Biochemist: The target is a YhbY family RNA-binding protein from a Betaproteobacteria bacterium: MSAISPAERRALKARAQALDPVVLIGHDGLTAAVVAEIERALAAHELIKVRAGGMAREARALAMAEICERTGAAPVHSIGKVLLLWKENPQKREAERRRARALAAPIRSERPGSRSSSPPRGSAPRPGRRRTSR

The starting binder is a nanobody, numbered sequentially along its chain: QVQLQESGGGLVQAGGSLRLSCAASGRTSSIALMGWYRQAPGKERELVATIIRGSPPRYADSVRGRFTIARDNAKNTVYLQMNSLNPEDTAVYYCNAKTLNLPTLRVNSYWGQGTQVTVSS

Predicted complex (target, then binder):
Amino acid sequence: MSAISPAERRALKARAQALDPVVLIGHDGLTAAVVAEIERALAAHELIKVRAGGMAREARALAMAEICERTGAAPVHSIGKVLLLWKENPQKREAERRRARALAAPIRSERPGSRSSSPPRGSAPRPGRRRTSR
Amino acid sequence: QVQLQESGGGLVQAGGSLRLSCAASGRTSSIALMGWYRQAPGKERELVATIIRGSPPRYADSVRGRFTIARDNAKNTVYLQMNSLNPEDTAVYYCNAKTLNLPTLRVNSYWGQGTQVTVSS
Repeated sequence: MSAISPAERRALKARAQALDPVVLIGHDGLTAAVVAEIERALAAHELIKVRAGGMAREARALAMAEICERTGAAPVHSIGKVLLLWKENPQKREAERRRARALAAPIRSERPGSRSSSPPRGSAPRPGRRRTSR
Repeated sequence: QVQLQESGGGLVQAGGSLRLSCAASGRTSSIALMGWYRQAPGKERELVATIIRGSPPRYADSVRGRFTIARDNAKNTVYLQMNSLNPEDTAVYYCNAKTLNLPTLRVNSYWGQGTQVTVSS
């Protein structure tokens, strides 16, 4: 479990204001399936909201600790019945840096037969595969 | 099914220090929170300090800066270091542990028998 600084916490809270919850803890509780869903959401988005409706405040605090222990996420904030979690994904960050460099690269003059790929939006396809859809 | 055993209480002069210990046994892997409460004669039991696994400690205002809670997960033990004690800290100190049932999300609470702390002026 990694700790985050007060400054990082404030920045993450600000980023989270527009987010919608992506995982729900339902009536069956904190199951292995729910934990796996949280792990996948963290890998995809790094910063996520989990809805913990139907729990008392004390139970939500303990559930936050359990989720963070099992997933390796950092607890960022808890407001109402929503838990805010953060887990850095270095592979996702590297892919984003690669995409940003590609979008900033100078546009080259047309050349016959070029197969240098066009950058996609959203999830990047792997190099050497189909390119650019609209 | 958690059992708690406190130790370390006693008589101390004002300004002195004590360290309380609470050893947990039974289903200790399920313990999410450990903490200390105290009850002075004629008063309600009040929170002193808690520590949730993976989170910073929390303290009552009356003890902040003077008391420190620490958890030794290998020994399933929580400690309360009490410094700068004054007569108002005189109380029975109770260890508390809480577990979260993952399927039902219910919280269970377990208590020790208590240990007396007496601070003389």

How does it sit?

Structural biologist: Every structure and binding outcome here comes from computation, and none is measured. The nanobody lies along a target helix and a neighboring loop. Its Ala32 and Leu33 in CDR1 and Ile52 in CDR2 gather around target Leu62, while its Arg53 and Lys98 form salt bridges with target Glu66 and Glu58, respectively. From CDR3, Leu100 and Val107 cover the helix, Leu105 meets target Gly29 and Met55, and Leu102 makes a backbone hydrogen bond with target Leu30.

Biochemist: How would you describe the impact of Gly54Phe on binding?

Structural biologist: Strongly negative, most likely. This CDR2 glycine has no stable contact, and the variant cannot be placed reliably on the target, so the cause is unclear. The starting design remains the incumbent.

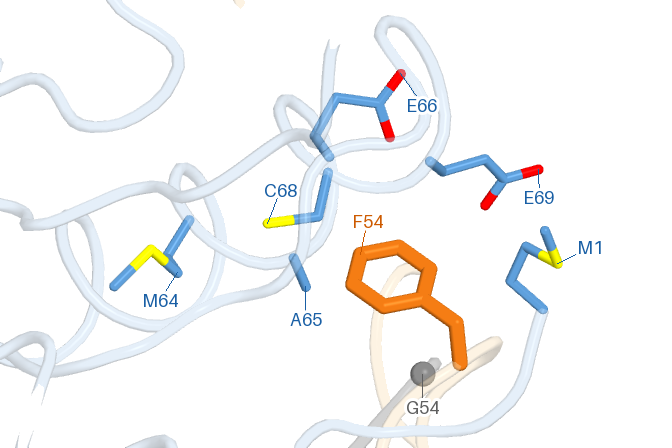
Gly54Phe near target Ala65, Cys68 and Glu69, with the old side chain gray, the new one orange and target residues blue. These views use one predicted model apiece and draw its polar contacts as dashes; the text follows the consensus of the predictions, so the two can differ.

Biochemist: How would Lys98Arg change the binder's engagement with the target?

Structural biologist: It is predicted to weaken engagement, so lysine stays. Both residues lie against target Glu58 and form a salt bridge with it. The contacts don't explain the loss, though arginine's broader tip may fit less comfortably.

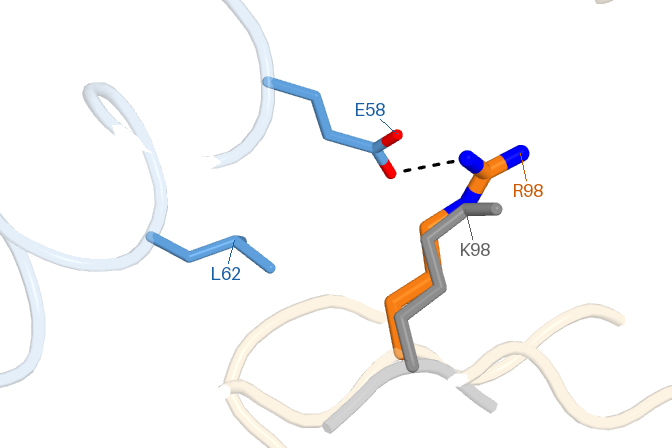
Lys98Arg beside target Glu58 and Leu62.

Biochemist: Should Ala32Leu be avoided?

Structural biologist: No, it boosts predicted binding and becomes the incumbent. Alanine touches target Leu62, whereas leucine also reaches Glu66, plausibly burying more of the helix surface.

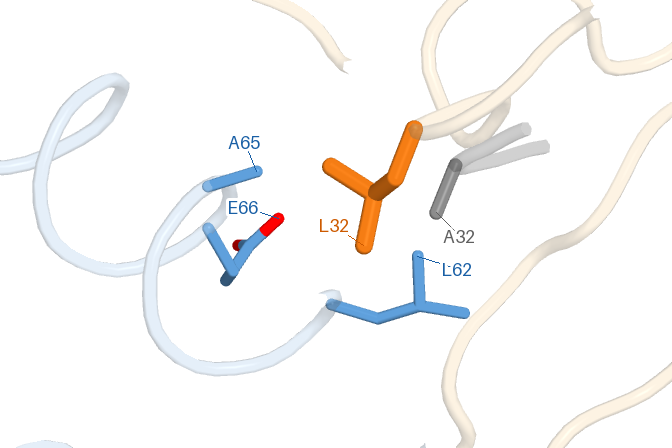
Ala32Leu with target Leu62, Ala65 and Glu66.

Biochemist: Should Gly54Tyr + Val107Ser go into the affinity-maturation round?

Structural biologist: No, the pair is predicted to undermine binding severely. In the incumbent, Gly54 grazes target Pro75, and Val107 rests against target Glu58, Ala59 and Leu62. The variant has no dependable placement. Serine would sacrifice a hydrophobic contact, but the tyrosine could equally be responsible.

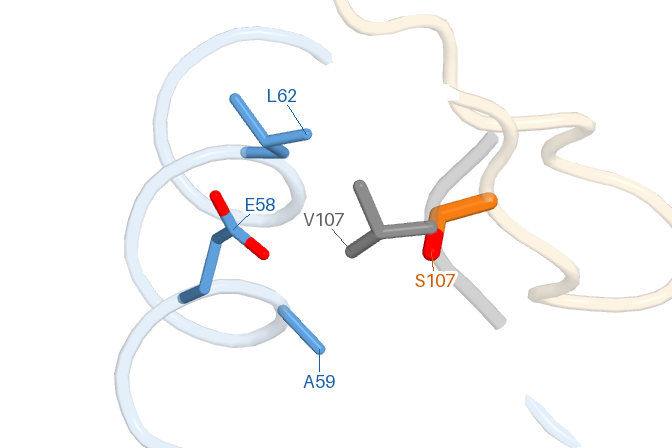
Val107Ser overlaid on the earlier pose, near target Glu58, Ala59 and Leu62.

Biochemist: Does the Leu100Phe variant lose affinity for the target?

Structural biologist: Yes, predicted affinity falls sharply, and the binding position becomes uncertain. Leu100 nestles among target Ala59, Leu62 and Ala63, where a rigid ring may fit poorly. We keep leucine.

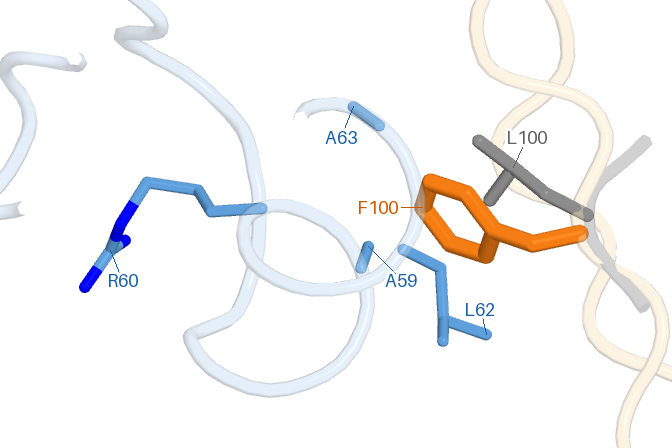
Leu100Phe overlaid on the earlier pose, near target Ala59, Leu62 and Ala63.

Biochemist: What is the impact of Leu100Ile + Leu105Arg?

Structural biologist: Very negative, most likely, so neither is kept. No trustworthy arrangement emerges. Isoleucine changes the branching against the helix, and arginine brings charge to where Leu105 meets target Gly29 and Met55. This step cannot separate the two effects.

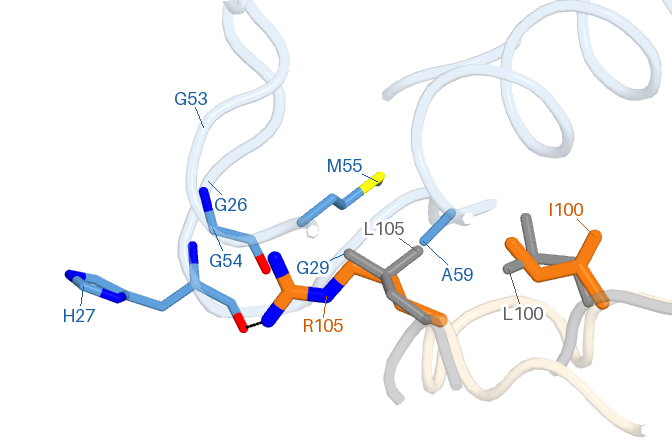
Leu100Ile + Leu105Arg near target Gly29, Met55 and Ala59.

Biochemist: How would Ile31Thr change engagement?

Structural biologist: It is predicted to strengthen engagement, giving a new incumbent. Ile31 has no lasting contact, but threonine settles against target Ala65 and Glu66 and hydrogen-bonds to the latter, probably because its hydroxyl suits the acidic neighbor.

Other contacts shift too. Binder Leu33 gains target Glu58, and binder Ile52 gains target Ala61 and Ala65. Meanwhile, binder Leu32 loses its hold on target Leu62 and Glu66, and binder Val107 leaves Glu58.

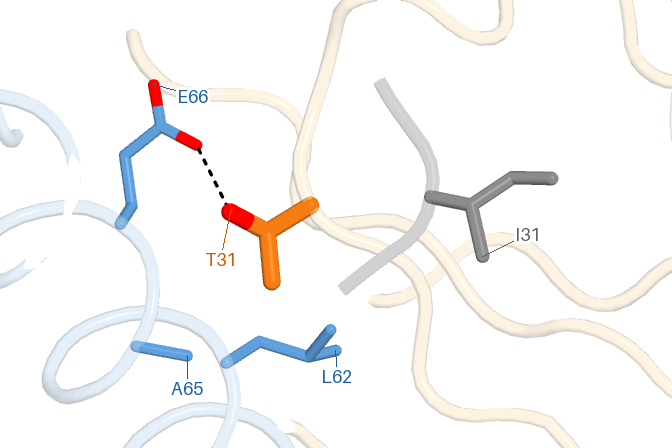
Ile31Thr with target Leu62, Ala65 and Glu66.

Biochemist: Should Leu33Ile be avoided?

Structural biologist: Yes, predicted binding drops. Both isomers touch target Glu58 and Leu62, so the contacts offer no explanation. Branching closer to the backbone may spoil the fit.

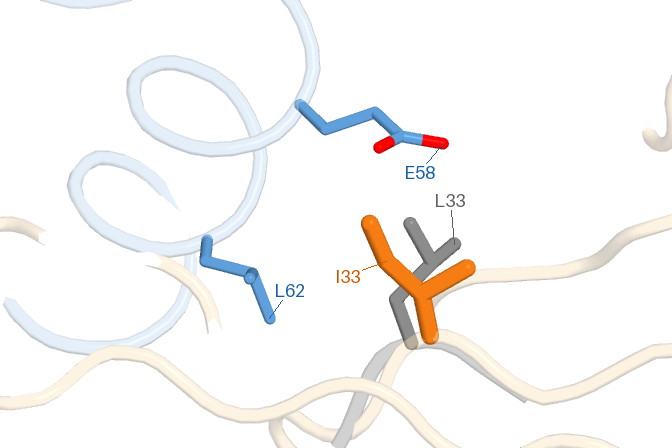
Leu33Ile beside target Glu58 and Leu62.

Biochemist: Should Leu33Thr go into the maturation round?

Structural biologist: No, it is expected to undermine binding badly, and the complex is no longer well defined. Threonine branches like isoleucine but is smaller and polar, so it presumably covers target Glu58 and Leu62 less well than leucine does.

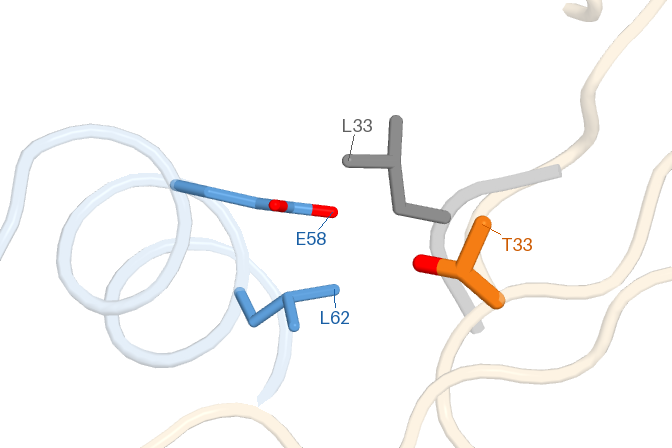
Leu33Thr near target Glu58 and Leu62.

Biochemist: Does Leu100Asp lose affinity?

Structural biologist: Yes, the predicted loss is large, with no credible docking. Aspartate would put a charge against nonpolar target Ala59, Leu62 and Ala63, probably shedding water with nothing to compensate. Leucine stays.

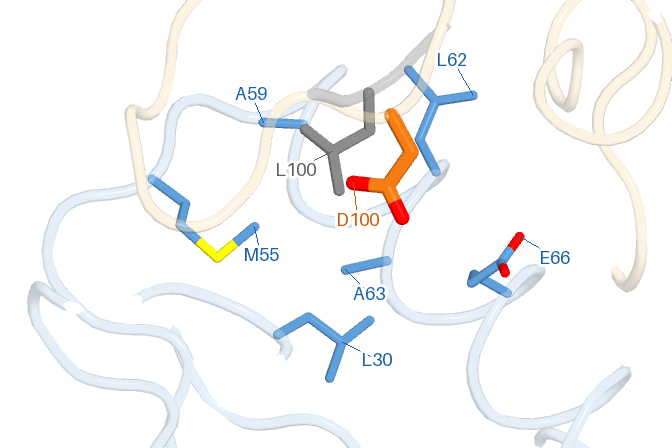
Leu100Asp overlaid on the earlier pose, near target Ala59, Leu62 and Ala63.

Biochemist: How would you describe the impact of Lys98Arg on the present incumbent?

Structural biologist: Negative again, most likely, so it is set aside. Arginine preserves the contact and salt bridge with target Glu58, which suggests that charge alone is not enough.

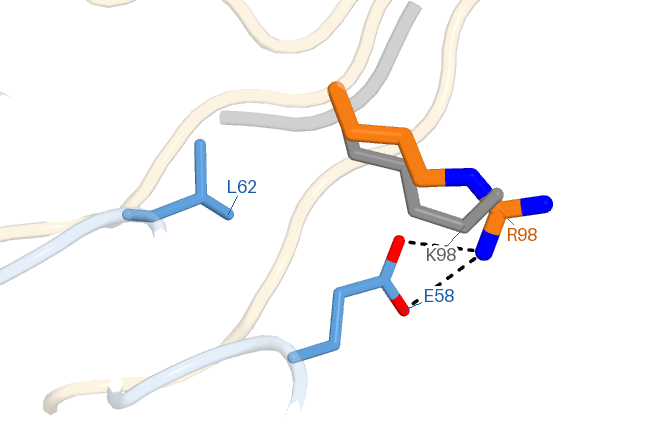
Lys98Arg with target Glu58 and Leu62.

Biochemist: How would Lys98Val change engagement?

Structural biologist: It greatly weakens modelled engagement, leaving the nanobody's position unresolved. Valine is short and uncharged and cannot replace the salt bridge to target Glu58. Taken with arginine, this suggests that both lysine's charge and its shape matter, and we retain it.

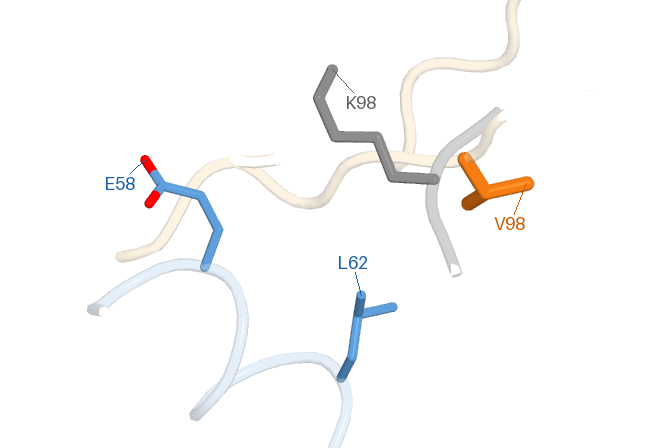
Lys98Val near target Glu58 and Leu62.

Biochemist: Should Gly54Phe + Pro103Arg be avoided?

Structural biologist: No, the pair boosts predicted binding and becomes the incumbent. Where Gly54 only brushes target Pro75, phenylalanine lies against Ala65, Cys68, Glu69 and Pro75. Binder position 103 skims target His27, Asp28 and Gly29 both before and after. Binder Thr31 stops nestling against target Glu66 but keeps its hydrogen bond.

The ring's added burial is a tempting explanation, yet Gly54Phe alone fares very badly in the starting design. The intervening CDR1 mutations, Arg103 or both may make the difference, so the credit belongs to the pair.

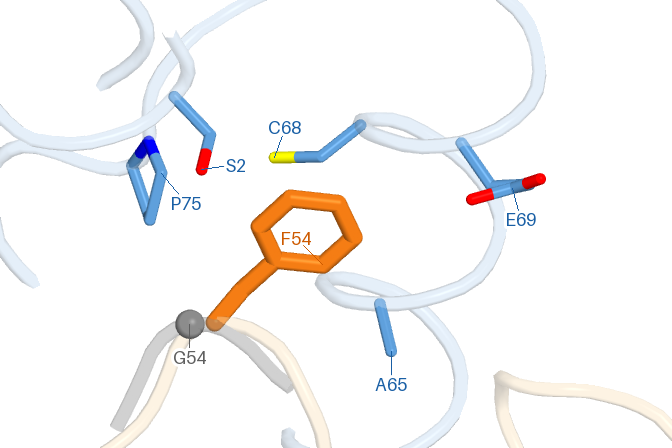
Gly54Phe with target Ala65, Cys68, Glu69 and Pro75.

Biochemist: Should Leu100Phe go into the maturation round on this background?

Structural biologist: No, it is predicted to undermine binding, though less drastically than before. The ring now reaches the same target Ala59, Leu62 and Ala63 as leucine, and binder Thr31 again leans on target Glu66. The contacts don't account for the drop; leucine's shape may simply suit this patch better.

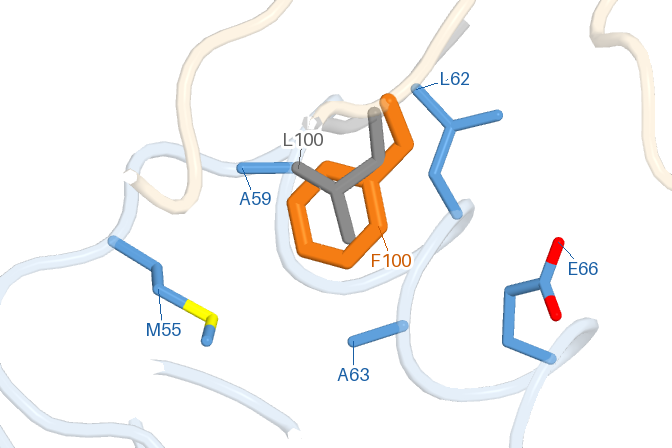
Leu100Phe among target Ala59, Leu62 and Ala63.

Biochemist: Does Leu32Ala + Arg106Ser lose affinity?

Structural biologist: No, predicted affinity is roughly preserved, and the incumbent stands. Binder position 32 only grazes target Leu62 with either residue, and position 106 has no persistent contact. Binder Thr31 regains its fit against target Glu66, while binder Leu33 loses Glu58. Leu32's earlier advantage may have faded as the interface shifted.

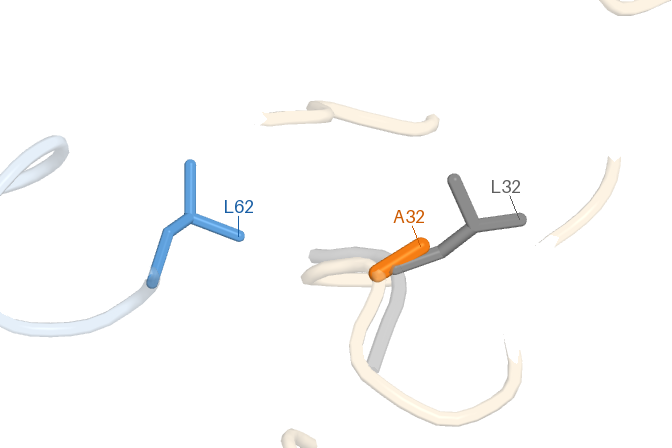
Leu32Ala beside target Leu62.

Biochemist: What is the impact of Thr28Ile + Arg106Ser?

Structural biologist: Negligible, most likely, and neither is carried forward. Neither binder position engages the target consistently, before or after, which probably explains the indifference.

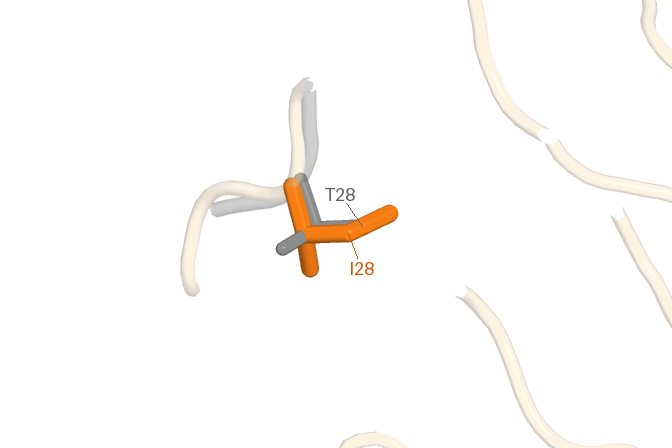
Thr28Ile, with no target residue close enough to be drawn.

Biochemist: Which design comes out best overall?

Structural biologist: The one carrying Ile31Thr + Ala32Leu + Gly54Phe + Pro103Arg: QVQLQESGGGLVQAGGSLRLSCAASGRTSSTLLMGWYRQAPGKERELVATIIRFSPPRYADSVRGRFTIARDNAKNTVYLQMNSLNPEDTAVYYCNAKTLNLRTLRVNSYWGQGTQVTVSS

It is predicted to bind far better than the start, with a confidently modelled interface. Binder Arg53 now pairs with target Glu69 instead of Glu66, and binder Arg58 lies against target Arg57 despite their like charges.

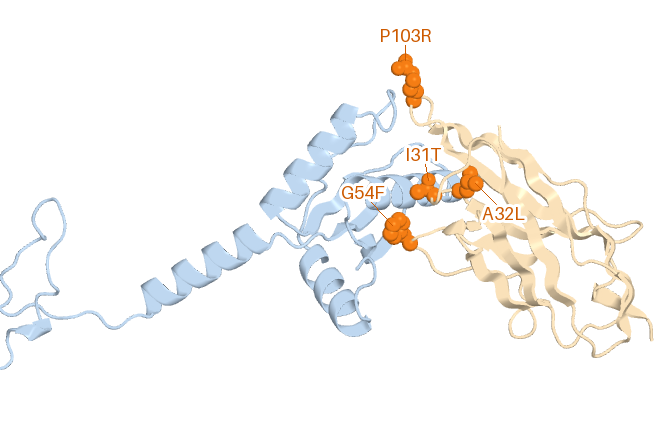
The final complex, with the target pale blue, the binder pale orange and side chains that differ from the start as orange spheres.

Biochemist: So what does this target want from a binder?

Structural biologist: The predictions favor hydrophobic cover around target Leu62, from binder Leu33, Ile52, Leu100 and Val107, with leucine preferred over the alternatives tried at 33 and 100. They favor polar partners for the helix's glutamates: Lys98 for Glu58, and Thr31 for Glu66, with Arg53 pairing with Glu69. Binder Leu102 and Leu105 hold the neighboring loop, although neither is tested alone. Phe54 near target Pro75 is favored only in the company of Arg103 and the altered CDR1.

They argue against arginine or valine at binder position 98, isoleucine or threonine at 33, and a ring or negative charge at 100. Positions 28 and 106 appear tolerant, as does 32 once the other mutations are in place.